The target was bacterial ribosome-binding factor A.

Target sequence: MPTQRMRQINSLLRDYFATAFMRLVELPPGVVVSVTKVHTTADLHYSTVFLSIVPDDQAGSTLQLIQKHTLDIIHDVVDHITFRSVPRFRFVLDDTERKAAQIERLLDSLPKIE

Starting minibinder: QFELPESPEEAKKLFVKEQLEMYKEEGATEELAERIFDAAIEYAKENGESLEEGYNLAMYAFGRYLN

Co-folded model of the target and the binder:
């Protein structure tokens, strides 16, 4: 479980990115993007932004659209940051349901782990 | 803008650091993180997927295993 400080940082970044997406990315009709969580390393070097995109059949193309605006989005968020240093960000589709079978196969293939 | 290290060795170091921090209280160990990362990268390689796709699979799997 992240520390309380890291939970506050991740929550703040989640809100900033949600606002930035709404302001800066013109989504196709019927497409909704939300930030499900943010994980930032304690040294503030790296931060992963997890996105939920519906409907599923447009998730890949919508992620690509967001990726094209990455620099604008990050610039908008960085203007609000007062952190000691600014993490490097990446956007990842929260694809847990689609990936569930792959996850199960991977875990089944592992050697016995204590 | 953040891109994973292009070297699988460096990506592995980042993955281990990240997962140990995220799941410290759930019993994450370096050995477990390394095993799951290696399995996920091999899976991605065999299925024509990128290093990034393998990294993300490893993240999902590690969280699932510990929870």
């Amino acid at each position: 479980m992240p520390t309380q400080r890291m939970r506050q940082i991740n929550s703040l970044l989640r809100d900033y990115f949600a606002t930035a997406f709404m302001r800066l990315v013109e989504l196709p009709p019927g497409v909704v993007v939300s930030v499900t969580k943010v994980h930032t390393t304690a040294d503030l070097h790296y931060s992963t932004v997890f996105l939920s995109i519906v409907p599923d059949d447009q998730a890949g193309s919508t992620l690509q659209l967001i990726q094209k605006h990455t620099l604008d989005i990050i610039h908008d968020v960085v203007d609000h940051i007062t952190f000691r240093s600014v993490p490097r960000f990446r956007f990842v589709l929260d694809d847990t349901e689609r990936k569930a079978a792959q996850i199960e196969r991977l875990l089944d293939s592992l050697p016995k782990i204590e | 803008q953040f891109e994973l290290p292009e070297s699988p060795e460096e990506a592995k170091k980042l993955f281990v650091k990240e997962q140990l921090e995220m799941y410290k209280e759930e019993g994450a160990t370096e050995e477990l993180a390394e095993r799951i990362f290696d399995a996920a990268i091999e899976y991605a390689k065999e299925n024509g997927e990128s290093l990034e796709e393998g990294y993300n699979l490893a993240m999902y799997a590690f969280g699932r295993y510990l929870n």

All structures and binding changes described here were computed, not observed experimentally.

The first candidate was F2W+E18D+N56K. Binder Phe2 had packed against target Tyr46 and residues 88–90, Glu18 had hydrogen-bonded to target His39, and Asn56 to target Arg90. With these substitutions, predicted affinity rose. Trp2 added hydrogen bonds to the target backbone at Ser47 and Arg88, Asp18 kept its bond, and Lys56 formed a salt bridge with target Asp95. Any of these may have helped, and the candidate became the running best.

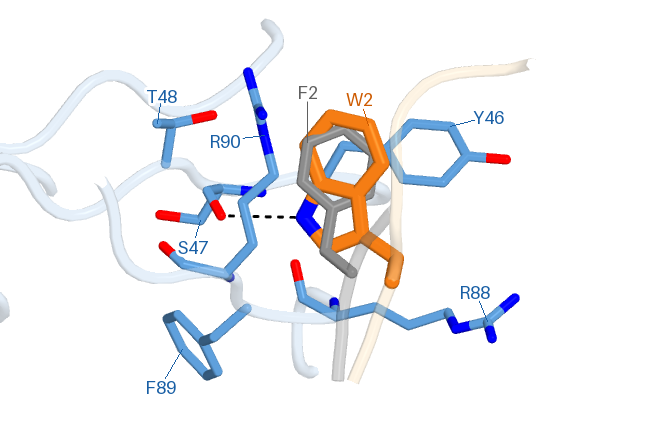
F2W beside target Tyr46, Ser47 and Arg88, with the old side chain gray, the new one orange and target residues blue. The close-ups each come from a single predicted structure, whose polar contacts are dashed; the text goes by what most predictions agree on, which may be fewer bonds.

W2F+E49F+Y65F changed binder Trp2, along with Glu49, which paired with target Lys99, and Tyr65, which bonded to the backbone of target Ile113. Its predicted binding trailed that of the running best. The phenylalanines, lacking polar groups, lost the salt bridge and side-chain hydrogen bonds, probably explaining the decline.

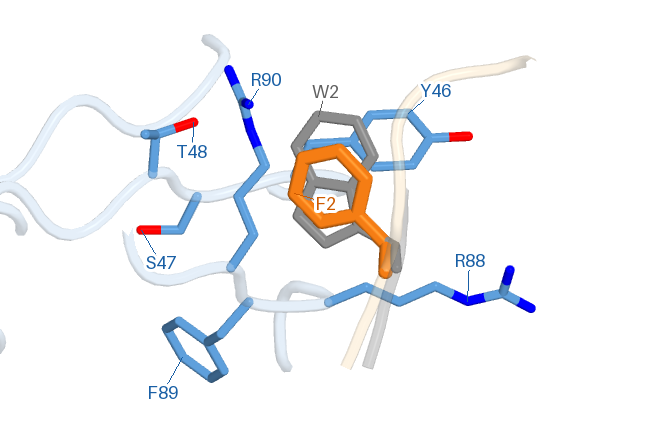
W2F beside target Tyr46, Ser47 and Arg88.

A39K+Y43M altered the binder's second helix, where Ala39 touched target Leu106, and Tyr43 met target Gln102 and Arg105. Introducing them gave tighter modelled binding. Lys39 still touched Leu106, while Met43 traded a hydrogen bond for packing along Gln102, Arg105 and Leu106. Long, flexible side chains may suit this target helix, and both were retained.

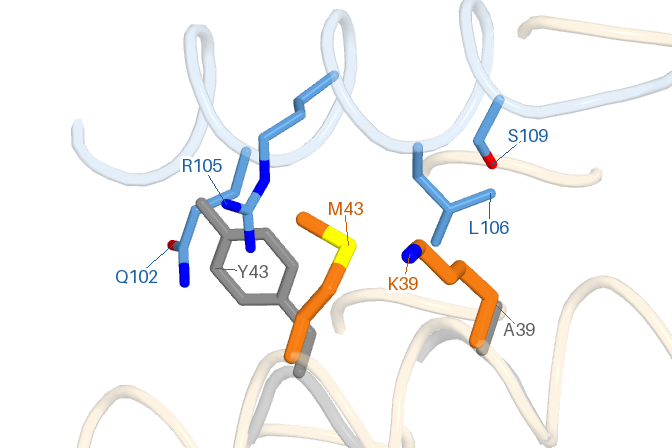
Y43M and A39K beside target Gln102, Arg105 and Leu106.

L4Q+I36N+E49H replaced binder Leu4, which lay against target Arg90, Ile36, which rested on target Leu106 and Leu110, and Glu49, the partner of target Lys99. Predicted affinity fell sharply. No reliable complex emerged, so the cost of losing hydrophobic packing and a charge pair could only be surmised.

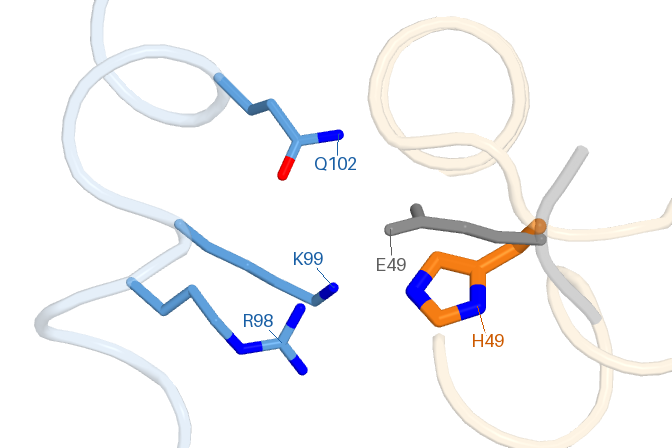
E49H, overlaid on the earlier design's pose, near target Lys99 and Gln102.

I36K+E49K+K56N revisited binder Ile36 and Glu49 and reverted Lys56, the partner of target Asp95. Modelled binding lagged far behind the running best. Lys36 kept only target Leu110, Lys49 had no stable contact, and Asn56 returned to target Arg90. The broken salt bridges and reduced packing were plausible causes.

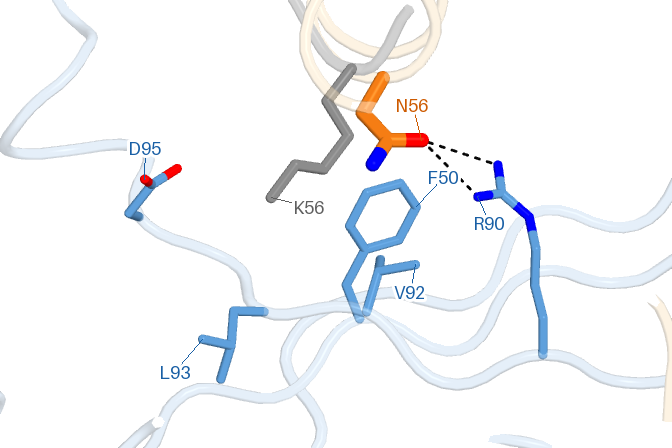
K56N near target Arg90, Val92 and Asp95.

In E52R+Y60H, the substitutions fell on binder Glu52, paired with target Arg90, and Tyr60, which bonded to target Asp95 and packed against Thr96, Lys99 and Ile103. The result was much looser predicted binding. The binder could not be placed confidently; arginine might have repelled Arg90, and histidine might have underfilled the tyrosine's site.

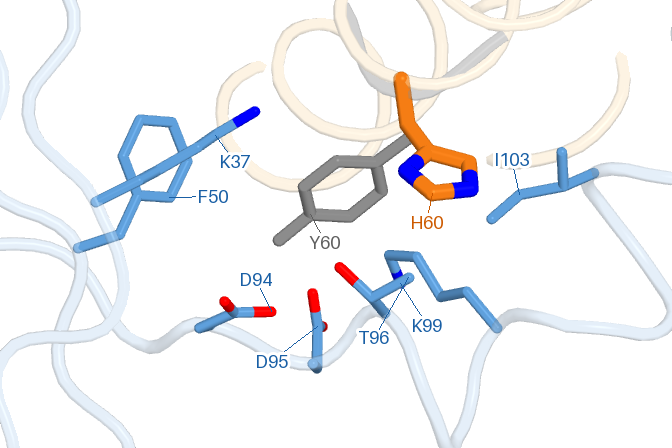
Y60H, overlaid on the earlier design's pose, near target Asp95, Thr96 and Ile103.

E26P+A40P+E52Q changed binder Glu26, bonded to the backbone of target Met1, Ala40, which grazed target Leu106, and Glu52, the partner of target Arg90. Computed affinity dropped. Pro26 lost its contact, Pro40 packed against Leu106, and Gln52 kept only a hydrogen bond to Arg90. Both the lost charge and proline's tendency to distort helices could have contributed.

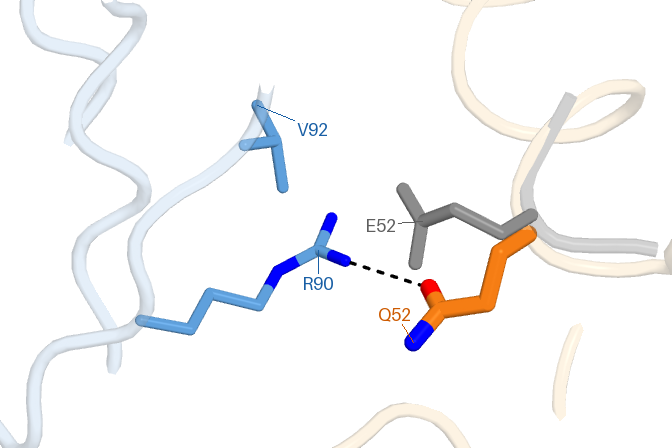
E52Q near target Arg90 and Val92.

Q1E+D18N+I36R affected binder Gln1, which lay against target Ile74 and Arg88, Asp18, bonded to target His39, and Ile36, on the target's leucines. This variant was predicted to bind far more weakly than the running best. It had no dependable pose, although a charged residue at position 36 again seemed a poor match for leucines.

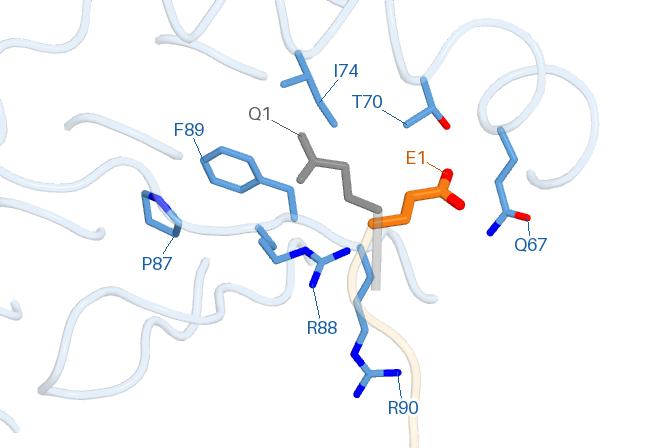
Q1E, overlaid on the earlier design's pose, near target Ile74, Arg88 and Phe89.

E49S+M59V shortened binder Glu49, the partner of target Lys99, and Met59, which packed against target His39 and Phe50. Looser binding was predicted. Neither replacement held a stable contact, suggesting that both were too short to reach the target.

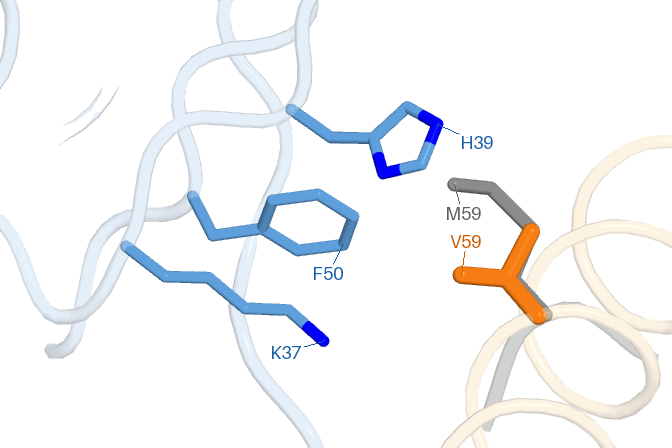
M59V near target His39 and Phe50.

D18E+M43Y restored starting residues in place of binder Asp18, at target His39, and Met43, along target Gln102, Arg105 and Leu106. Modelled affinity declined. Glu18 still packed but lost the hydrogen bond, and Tyr43 lost Gln102. Since glutamate had made that bond in the starting design, its fit probably depended on its surroundings.

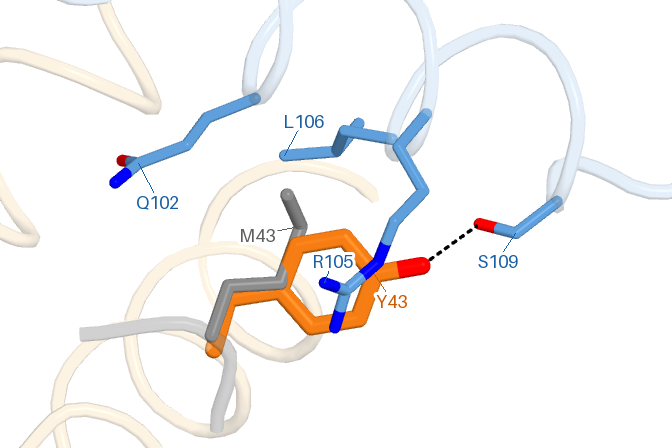
M43Y beside target Gln102, Arg105 and Leu106.

Q1N+E21D+M22Q changed binder Gln1, whose backbone paired with target Phe89, Glu21, which touched target Ala42, and Met22, which lay against target Pro2 and His39. Its predicted binding surpassed that of the running best. Asn1 and Gln22 added hydrogen bonds to the target backbone at Phe89 and Thr40, respectively, while Asp21 drew back from Ala42. The new bonds may have outweighed the lost packing, and the whole set was carried forward.

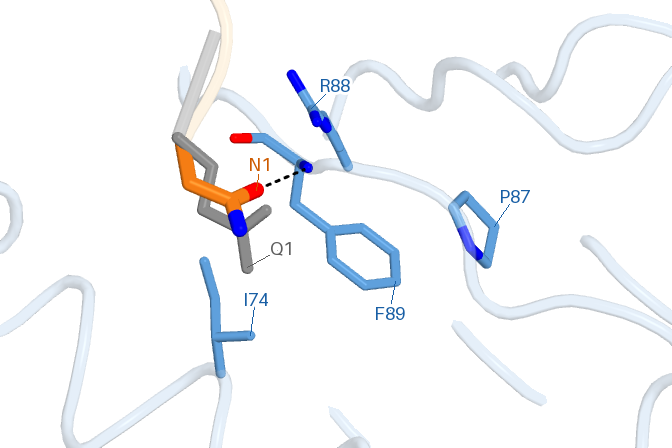
Q1N beside target Ile74, Arg88 and Phe89.

K39E+L57Y replaced binder Lys39, then touching target Leu106 and Ser109, and Leu57, seated on target Gln102, Ile103 and Leu106. Together they loosened computed binding. Glu39 kept only Leu106, while Tyr57 met Lys99 and Gln102 instead of the hydrophobic pair, perhaps because its ring was too bulky for that site.

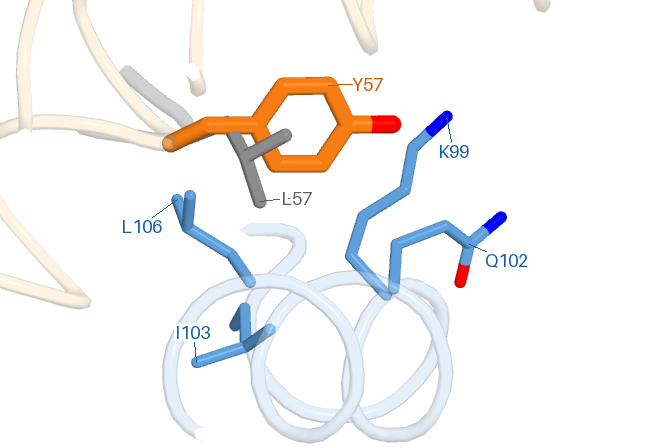
L57Y near target Lys99, Gln102, Ile103 and Leu106.

R35W+E46W+Y60N altered binder Arg35, which touched target Pro111, Glu46, which had no stable contact, and Tyr60, lodged among target Phe50, Asp95, Thr96, Lys99 and Ile103. Predicted affinity decreased. Trp35 spread over target residues 109–111 and Trp46 found no partner. Asn60 bonded to target Lys37 and Thr96 but packed only against Ile103, suggesting that new hydrogen bonds could not replace the ring.

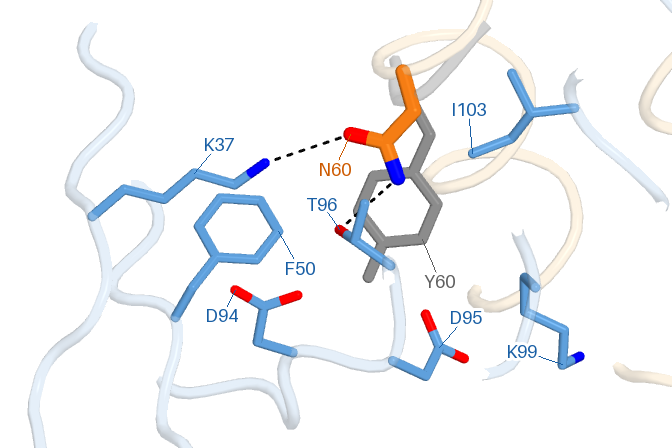
Y60N near target Lys37, Phe50, Thr96 and Ile103.

L14A+L32V+K39P changed binder Leu14, against target Tyr46, Leu32, which brushed target Leu110, and Lys39, on target Leu106 and Ser109. Modelled binding fell short of the running best. Ala14 lost Tyr46, Val32 remained marginal, and Pro39 kept only Leu106. Thinner packing and a proline within a helix were likely liabilities.

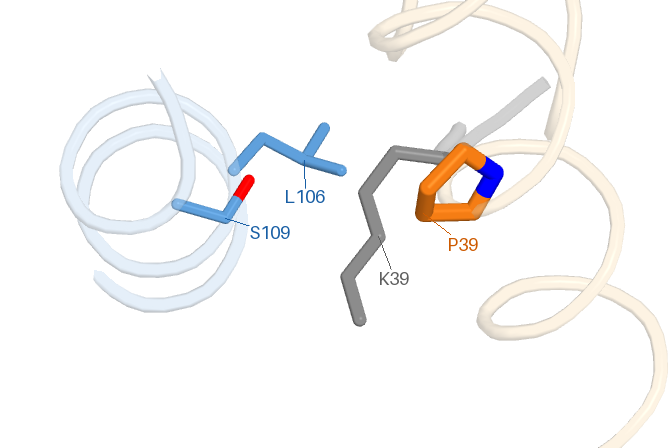
K39P near target Leu106 and Ser109.

W2V+Y23M+A61F replaced binder Trp2, set against target Tyr46 and residues 88–90, Tyr23, which grazed target Pro2 and His39, and Ala61, which touched target Leu106. Far looser binding was predicted. No trustworthy arrangement was found, but valine could have left a gap and phenylalanine could have crowded the target helix.

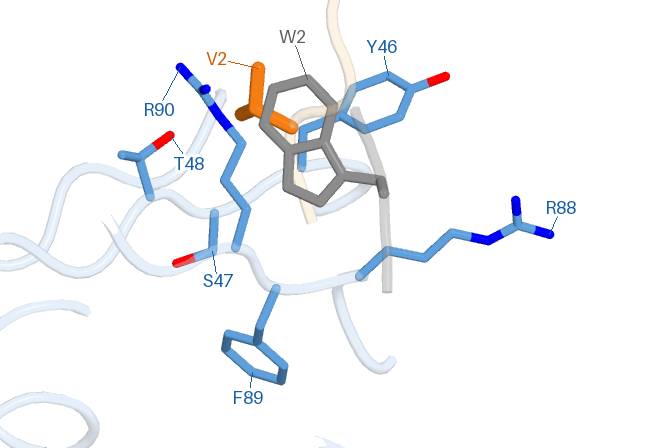
W2V, overlaid on the earlier design's pose, near target Tyr46, Arg88 and Arg90.

E6K+E25Y+F62M involved only binder residues without stable target contacts. With these in place, computed affinity increased. Tyr25 just reached target Met1 and binder Asp21 settled against target Ala42, but Lys6 and Met62 found no target partner. The contacts did little to explain the gain, and the candidate became the running best.

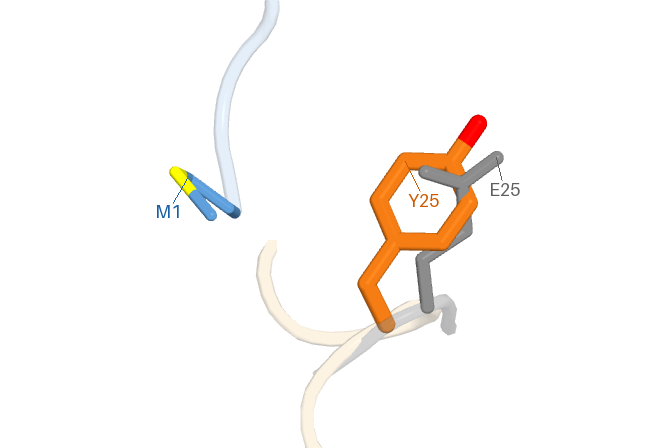
E25Y near target Met1.

Q19P+E53D changed binder Gln19, which brushed target His39, and Glu53, which paired with target Lys99 while lying near the like-charged Asp95. Its predicted binding trailed the running best by a wide margin. With no credible pose, disruption of the first helix by proline and the shorter reach of aspartate remained conjectures.

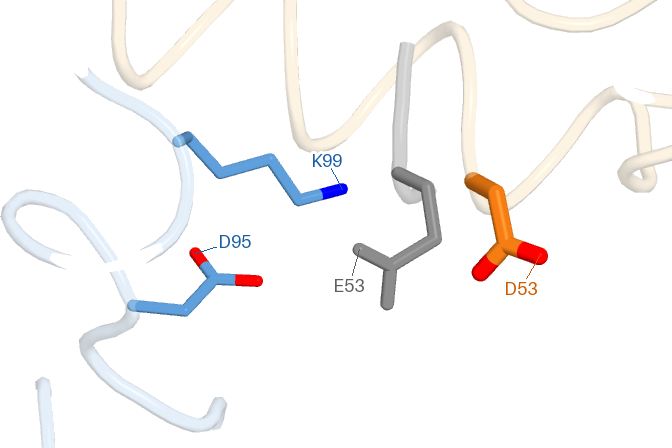
E53D, overlaid on the earlier design's pose, near target Asp95 and Lys99.

The best design overall combined F2W+E18D+N56K, A39K+Y43M, Q1N+E21D+M22Q and E6K+E25Y+F62M. It had a confidently modelled interface and was predicted to bind far better than the starting design.

Final sequence: NWELPKSPEEAKKLFVKDQLDQYKYEGATEELAERIFDKAIEMAKENGESLEEGYKLAMYAMGRYLN

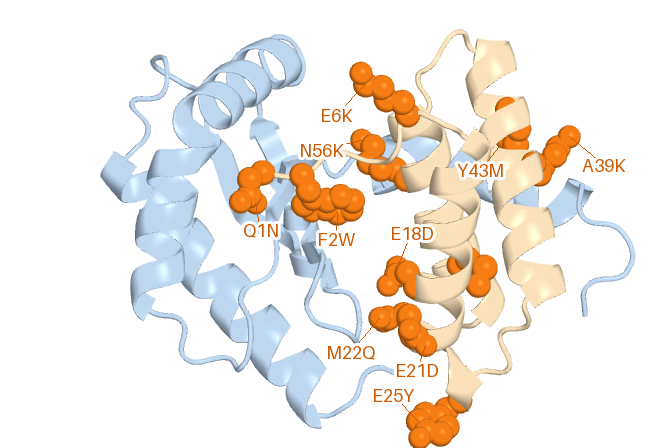
The final complex, with the target pale blue, the binder pale orange and side chains that differ from the start as orange spheres.

Because substitutions always came in groups, preferences at single positions remained inferences. Along the target's strands, the predictions favored binder Asn1 and Trp2 for backbone hydrogen bonds and packing around target Tyr46 and residues 88–90. They also favored binder Leu14 on Tyr46, Asp18 and Gln22 at target His39, and the long Met59 reaching target Phe50. Along the target helix bearing Ile103, Leu106 and Leu110, they favored aliphatic binder residues at 36 and 57, flexible ones at 39 and 43, tyrosine at 60 and a small residue at 61.

The favored charges were complementary, with binder Glu49 and Glu53 facing target Lys99, Glu52 facing target Arg90, and Lys56 facing target Asp95. The predictions argued against breaking these pairs, shrinking the aromatic residues at binder positions 2 and 60, making position 36 polar, or placing proline in the binder's helices.